A glutamate on one helix of 4a-hydroxytetrahydrobiopterin dehydratase from Pichia marked the site for this nanobody (VHH). A phenylalanine and two lysines followed it along that helix, and a helix near the N-terminus added leucines, alanines and a few polar residues. Nothing was measured in a lab: every structure and every effect described here was a computed prediction.

Target sequence: MKLNALQIKTLAAAVPKWQFVPAITDNACDKLTRKYQFRSFEESWCFLTRVAMKSHKLGHHPLIKNLYNVVELELTTHNVQGLSELDFKMAKSIEKAANQLGVKD

Starting nanobody: QVQLVESGGGLVQPGGSLRLSCVDSRSIISKSFSNWYRQAPGKERELVAALLTSGDTFYADSVKGRFTISRDNAKNTVYLQMRDLKPEDTAVYYCNLVPNDPNEESPWGQGTQVTVSS

The two are predicted to dock like this:
Amino acid sequence: MKLNALQIKTLAAAVPKWQFVPAITDNACDKLTRKYQFRSFEESWCFLTRVAMKSHKLGHHPLIKNLYNVVELELTTHNVQGLSELDFKMAKSIEKAANQLGVKD
Amino acid sequence: QVQLVESGGGLVQPGGSLRLSCVDSRSIISKSFSNWYRQAPGKERELVAALLTSGDTFYADSVKGRFTISRDNAKNTVYLQMRDLKPEDTAVYYCNLVPNDPNEESPWGQGTQVTVSS
Repeated sequence: MKLNALQIKTLAAAVPKWQFVPAITDNACDKLTRKYQFRSFEESWCFLTRVAMKSHKLGHHPLIKNLYNVVELELTTHNVQGLSELDFKMAKSIEKAANQLGVKD
Repeated sequence: QVQLVESGGGLVQPGGSLRLSCVDSRSIISKSFSNWYRQAPGKERELVAALLTSGDTFYADSVKGRFTISRDNAKNTVYLQMRDLKPEDTAVYYCNLVPNDPNEESPWGQGTQVTVSS
């Protein structure tokens, strides 16, 4: 179910390091975004492997962009054309995985 | 008029427990996010816990593992069970509902004081 603006504001407080990016055009969806920097390529792919497992378990998959030790993630729910509870649940799970690996930011 | 009435606050020693209650006269809890916020003197109001319509929960890091949010739809009541209370938990606690219907108002309670001190 698509979240309304006040629901998004409520849940954004629970994942404060994730950025809300509103849709700019009619064809775009609202997104949650997050950028991570790890100490090495190996560490970034340890993180991404955990993200892949969490994504499979939840049935919800981020857009993943990786270059060397930098990972950028985007979450949205296409079939509701916006954000759903799954985006925030996934963001919370991803942040936990990053903290367990000792990410700085 | 929509009213949320919080109760269960009070003075408690560090390490103690309290259970806050919030009664919703409109019976919209089952169609809303149910939230607890708190505001300490001189600070901004902060989200403590959220209970989504799906039953999923979110907690502030500062209370994770110590606080539990729940609801009883039959009683139109939202609860916050607080355990292992610390002086930094001292605040006015507010109940808030955010309806799934964006045309519905998002009601707030008047607040209940929780004081944790020796």

Residues were numbered sequentially along each chain, without an antibody numbering scheme. In the starting model, the binder's Phe33, Leu52 and Phe58 gathered around target Leu11, its CDR2 faced target Glu85, Lys89 and Lys92, and its CDR3 lay along the target's N-terminal end. Each candidate changed the binder and was compared with the reference, the best design up to that point.

With p.Ser106Asp, predicted affinity fell sharply. Ser106 in CDR3 had only grazed target Leu6, and the variant gave no reliable pose from which to read new contacts. A charge beside a leucine may have been costly to shield from water. The starting design remained the reference.

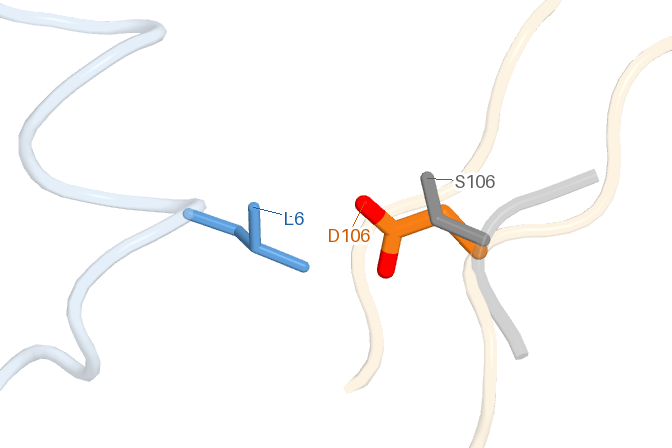
The p.Ser106Asp change beside target Leu6, with the old side chain in gray, the new one in orange and the target in blue. Dashes in these pictures mark polar contacts in a single prediction; only those that persist from model to model count as bonds in the text.

The candidate p.Thr53Lys + p.Asn100Gln scored far below the reference. In CDR2, lysine brushed target Glu85 as lightly as threonine had, forming no salt bridge. In CDR3, Gln100 kept the asparagine's packing on target Met1 and its hydrogen bonds to Asn4 and Gln7, and added one to the backbone of Lys2. These contacts did not explain the loss.

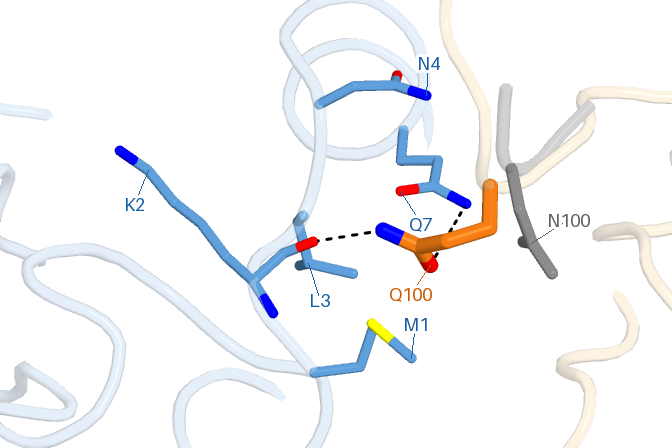
The p.Asn100Gln change with target Met1, Lys2, Leu3, Asn4 and Gln7.

The change p.Pro99Trp was predicted to be strongly deleterious. The backbone of Pro99 had hydrogen-bonded to target Asn4, whereas the tryptophan variant could not be placed with confidence. Proline restricts backbone shape, so its ring may have helped to set the course of CDR3.

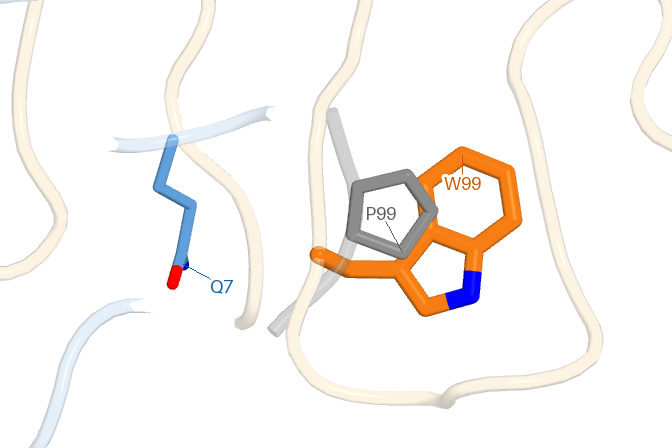
The p.Pro99Trp change near target Gln7.

Computed binding went down steeply with p.Pro99Ser + p.Asn100Asp. The original pair had engaged target Met1, Asn4 and Gln7, but no dependable pose emerged for the variant. A small replacement for proline had now fared as poorly as a large one, consistent with a role in loop shape, although the new charge at position 100 could also have been responsible.

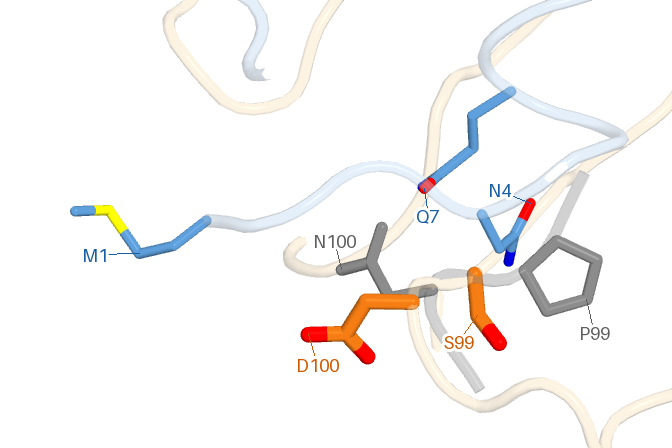
The p.Pro99Ser + p.Asn100Asp changes with target Met1, Asn4 and Gln7.

For p.Ile29Leu + p.Thr57Asp, predicted affinity rose. Position 29 in CDR1 had no lasting target contact with either side chain. In CDR2, Asp57 kept the threonine's backbone hydrogen bond to target Lys92 and added a salt bridge to it. Nearby, binder Thr53 gained a hydrogen bond to target Glu85, and binder Asp56 packed against Lys89. Charge pairing was a plausible cause, though neither change was tested alone. Both were carried into the new reference.

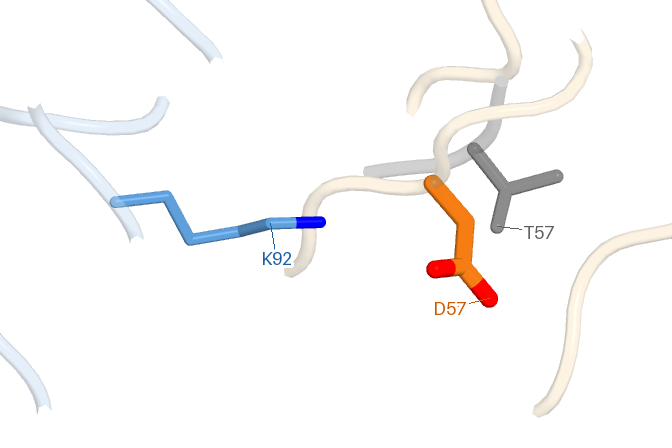
The p.Thr57Asp change beside target Lys92.

The pair p.Asn100Asp + p.Ser106Glu was predicted to destabilize the complex severely. Asp100 still hydrogen-bonded to target Gln7 but lost the backbone bond to Asn4, and binder Thr53 lost its bond to Glu85. Glu106 packed on target Leu6, which serine had hardly reached. As with Asp106, an acid may have suited that nonpolar neighbor poorly, but the two changes could not be separated.

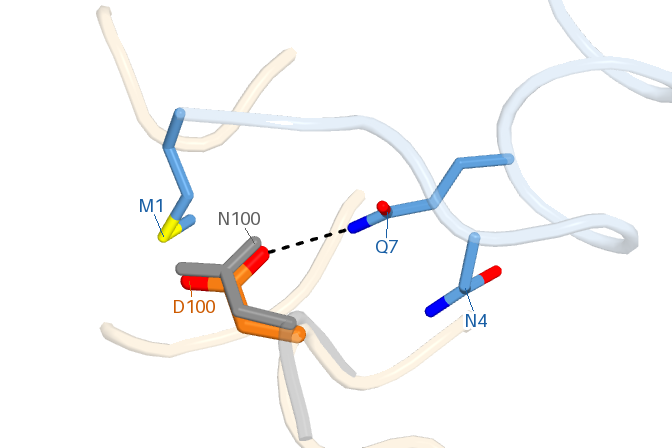
The p.Asn100Asp change with target Met1, Asn4 and Gln7.

Predicted affinity fell a long way with p.Tyr59Val + p.Asn100His. Position 59 in CDR2 merely traded a faint contact with target Ala14 for one with Lys92. His100 retained the backbone bond to target Asn4 but lost the hydrogen bond to Gln7, and binder Pro102 came off Asn4. A poorer CDR3 fit might have contributed, as might the loss of the tyrosine ring.

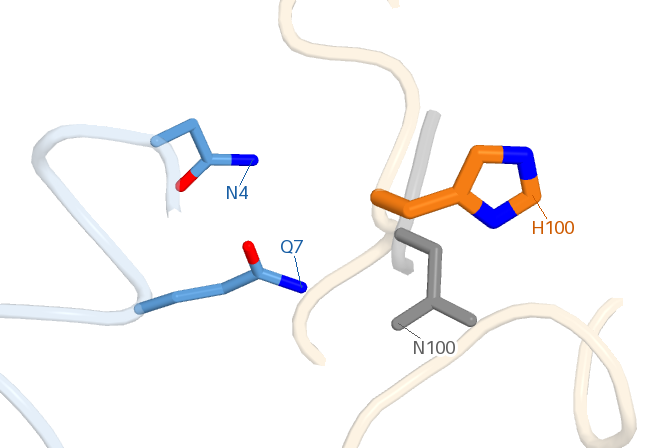
The p.Asn100His change with target Asn4 and Gln7.

The change p.Leu52Met was predicted to be neutral. Methionine packed on target Leu11 and Glu85 just as leucine had, suggesting that this CDR2 position accepted either nonpolar chain. Binder Thr53 gained a backbone hydrogen bond to Glu85, and binder Asp56 no longer sat close to that like charge, with no net benefit. The reference kept Leu52.

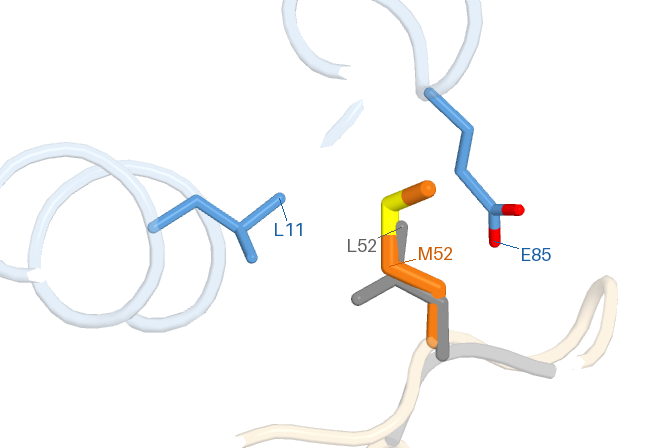
The p.Leu52Met change with target Leu11 and Glu85.

With p.Ser54His, computed binding went down sharply. Ser54 in CDR2 had hydrogen-bonded to target Glu85 through both backbone and side chain, while histidine made only glancing contact. A small hydroxyl can donate to a carboxylate at close range, and the larger ring probably could not reproduce that geometry.

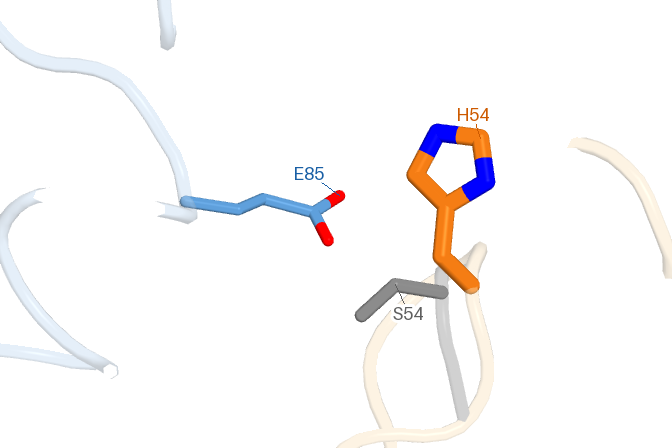
The p.Ser54His change beside target Glu85.

The candidate p.Pro102Ile scored below the reference. Both side chains packed on target Asn4 from CDR3, so the contacts offered no explanation. Losing the proline may have loosened the loop.

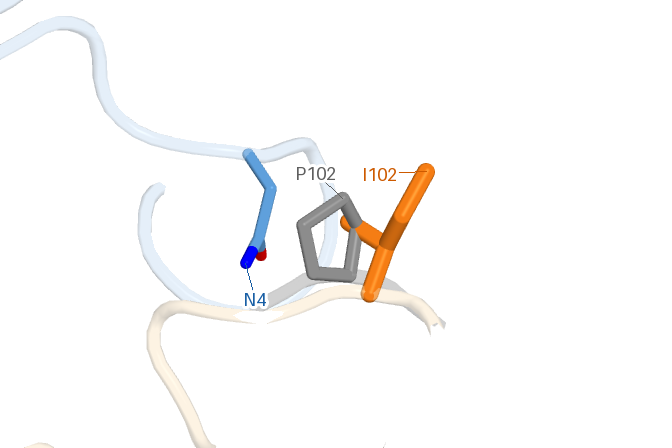
The p.Pro102Ile change beside target Asn4.

Together, p.Asp56Tyr + p.Asp101Gln were predicted to be highly deleterious. Tyr56 packed on and hydrogen-bonded to target Lys89, but gave up the aspartate's salt bridge. Gln101 in CDR3 just reached target Asn4, where aspartate had made no steady contact. The bridge may have been worth more than relief from repulsion between Asp56 and target Glu85, though an effect of position 101 was not excluded.

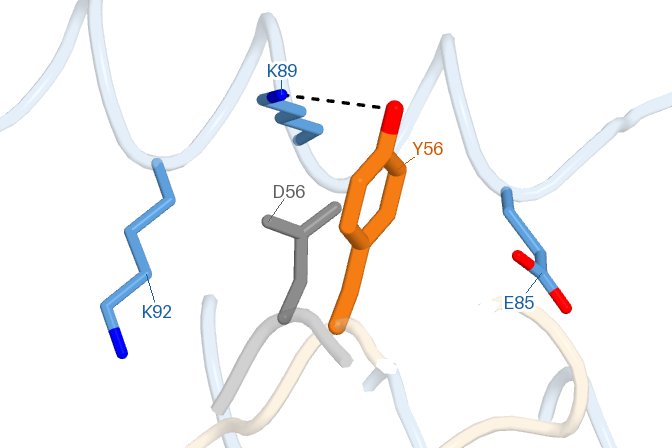
The p.Asp56Tyr change with target Glu85, Lys89 and Lys92.

Predicted affinity fell with p.Phe33Leu + p.Phe58Leu. In CDR1, Leu33 still packed on target Gln7 and Leu11 but no longer reached Glu85. In CDR2, Leu58 kept target Ala14 and Lys92 while losing Leu11, Val15 and Phe88. The surrounding hydrogen bonds also shifted, with binder Thr53 and Tyr59 gaining bonds to the target and Ser54 and Asp57 losing them. The smaller side chains probably underfilled the nonpolar center of the site.

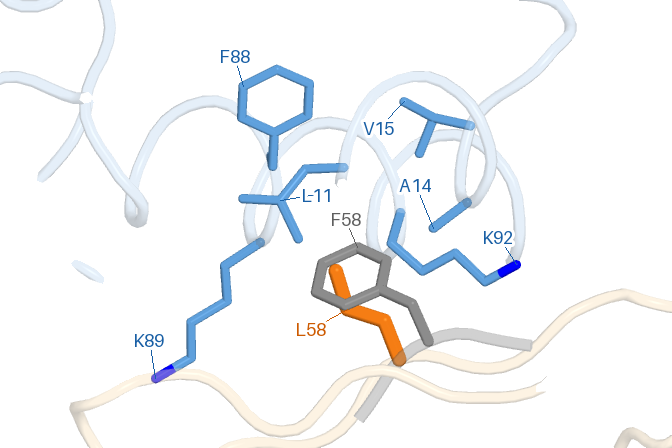
The p.Phe58Leu change with target Leu11, Ala14, Val15, Phe88, Lys89 and Lys92.

The change p.Phe33Trp was predicted to stabilize the complex. Tryptophan kept the packing on target Gln7, Leu11 and Glu85 and extended it to Leu3 and Thr10, while binder Phe58 gained contact with Lys89. The broader ring apparently outweighed the loss of hydrogen bonds from binder Thr53 to Glu85 and Pro99 to Asn4, and of Val98 packing on Gln7. Trp33 joined the reference.

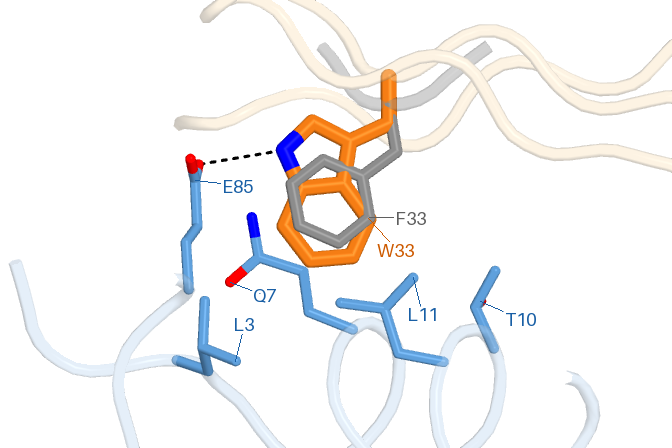
The p.Phe33Trp change with target Leu3, Gln7, Thr10, Leu11 and Glu85.

Computed binding went far down with p.Leu52Lys + p.Asp56Glu. Leu52 had packed on target Leu11 and Glu85, and Asp56 had paired with Lys89, but the variant's placement was too uncertain to assign contacts. Lysine may have brought a charge into a spot suited to leucine or methionine, or the longer acid may have fitted badly between Glu85 and Lys89.

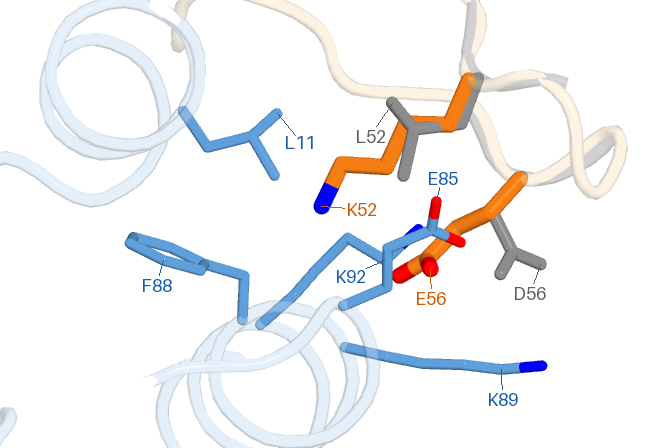
The p.Leu52Lys + p.Asp56Glu variant laid onto the reference pose, with target Leu11, Glu85, Phe88, Lys89 and Lys92.

The candidate p.Phe58Met scored far below the reference. Phe58 had spanned both helices, packing on target Leu11, Ala14, Phe88, Lys89 and Lys92, and with methionine no trustworthy pose was found. Taken with the contacts that Leu58 had lost, this suggested a need for a flat aromatic ring, beyond hydrophobicity alone.

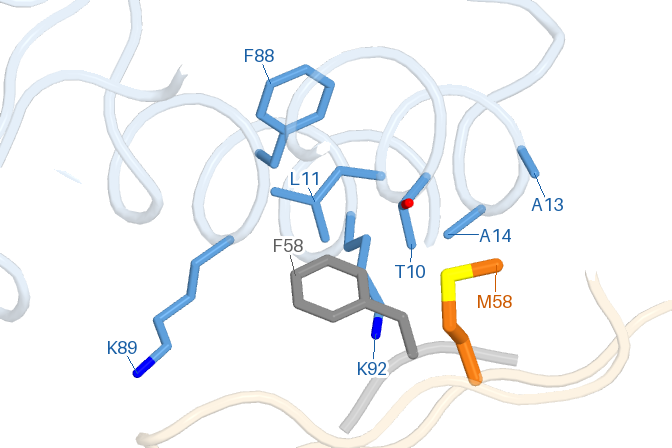
The p.Phe58Met change with target Leu11, Ala14, Phe88, Lys89 and Lys92.

The change p.Val98Ile was predicted to be beneficial. Valine in CDR3 had packed on target Leu6, and isoleucine also reached Thr10, taking that contact over from binder Trp33. The extra carbon probably filled space against the helix while preserving valine's branched shape. Ile98 was carried into the reference.

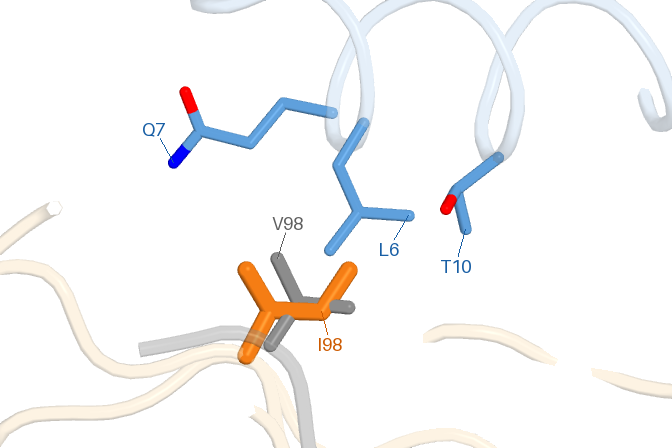
The p.Val98Ile change with target Leu6, Gln7 and Thr10.

With p.Ser54Arg, predicted affinity fell. Despite its complementary charge, arginine only skimmed target Glu85, and the serine's hydrogen bond was lost. The salt bridge from binder Asp57 to target Lys92, which had lapsed in the reference, returned without making up the difference. Like histidine, arginine seemed too large for this close approach.

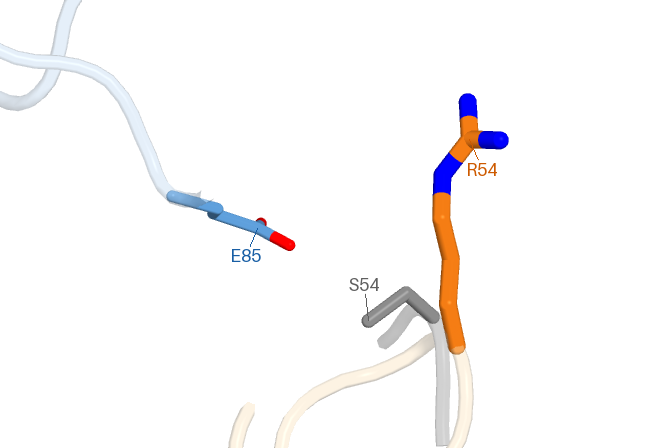
The p.Ser54Arg change beside target Glu85.

Computed binding was essentially unchanged by p.Tyr59Phe. Either ring lay only loosely against target Ala14, so the hydroxyl appeared dispensable. Binder Asp57 formed its salt bridge with target Lys92 and binder Asp61 packed on Pro16, without a clear gain. The reference kept Tyr59.

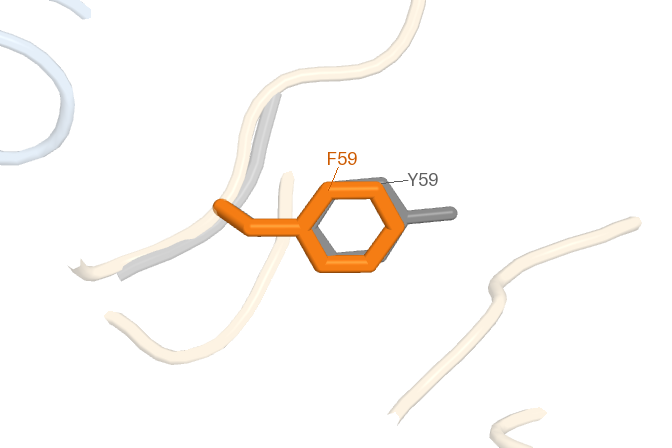
The p.Tyr59Phe change, with no target residue near enough to be drawn.

The best design overall carried p.Ile29Leu + p.Phe33Trp + p.Thr57Asp + p.Val98Ile. It scored far above the starting nanobody, and its interface was predicted with confidence.

Final nanobody: QVQLVESGGGLVQPGGSLRLSCVDSRSILSKSWSNWYRQAPGKERELVAALLTSGDDFYADSVKGRFTISRDNAKNTVYLQMRDLKPEDTAVYYCNLIPNDPNEESPWGQGTQVTVSS

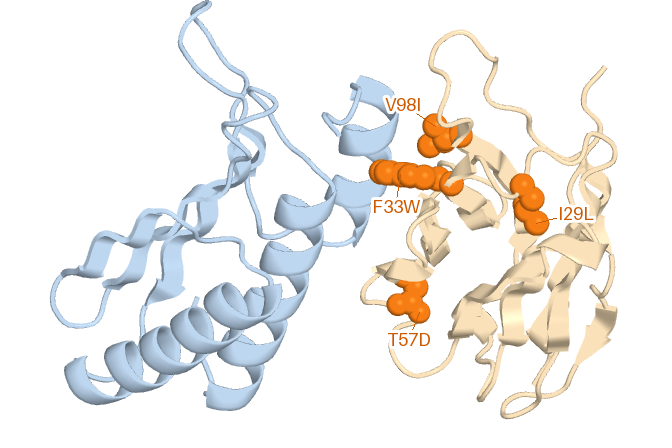
The whole final complex, with the target in pale blue, the binder in pale orange and the side chains that differ from the start as orange spheres.

The predictions favored a well-filled nonpolar center around target Leu11. On the binder, that meant tryptophan at 33, phenylalanine at 58 reaching across to target Phe88, and leucine or methionine at 52. Isoleucine at 98 extended the packing to target Leu6 and Thr10, with framework Leu47 against Thr10 and Ala13. At the polar edge, they favored a small serine at 54 to hydrogen-bond with target Glu85 and aspartate at 56 to pair with Lys89. Aspartate at 57 faced Lys92, but its salt bridge was intermittent and its benefit was never separated from that of Leu29.

The predictions argued against nonaromatic residues at binder position 58, bulky ones at 54, acids at 106 and replacement of the CDR3 prolines at 99 and 102. Candidates that put lysine at 52 or replaced Asp56 or Asn100 also fared poorly, though each carried a second change that may have shared the blame.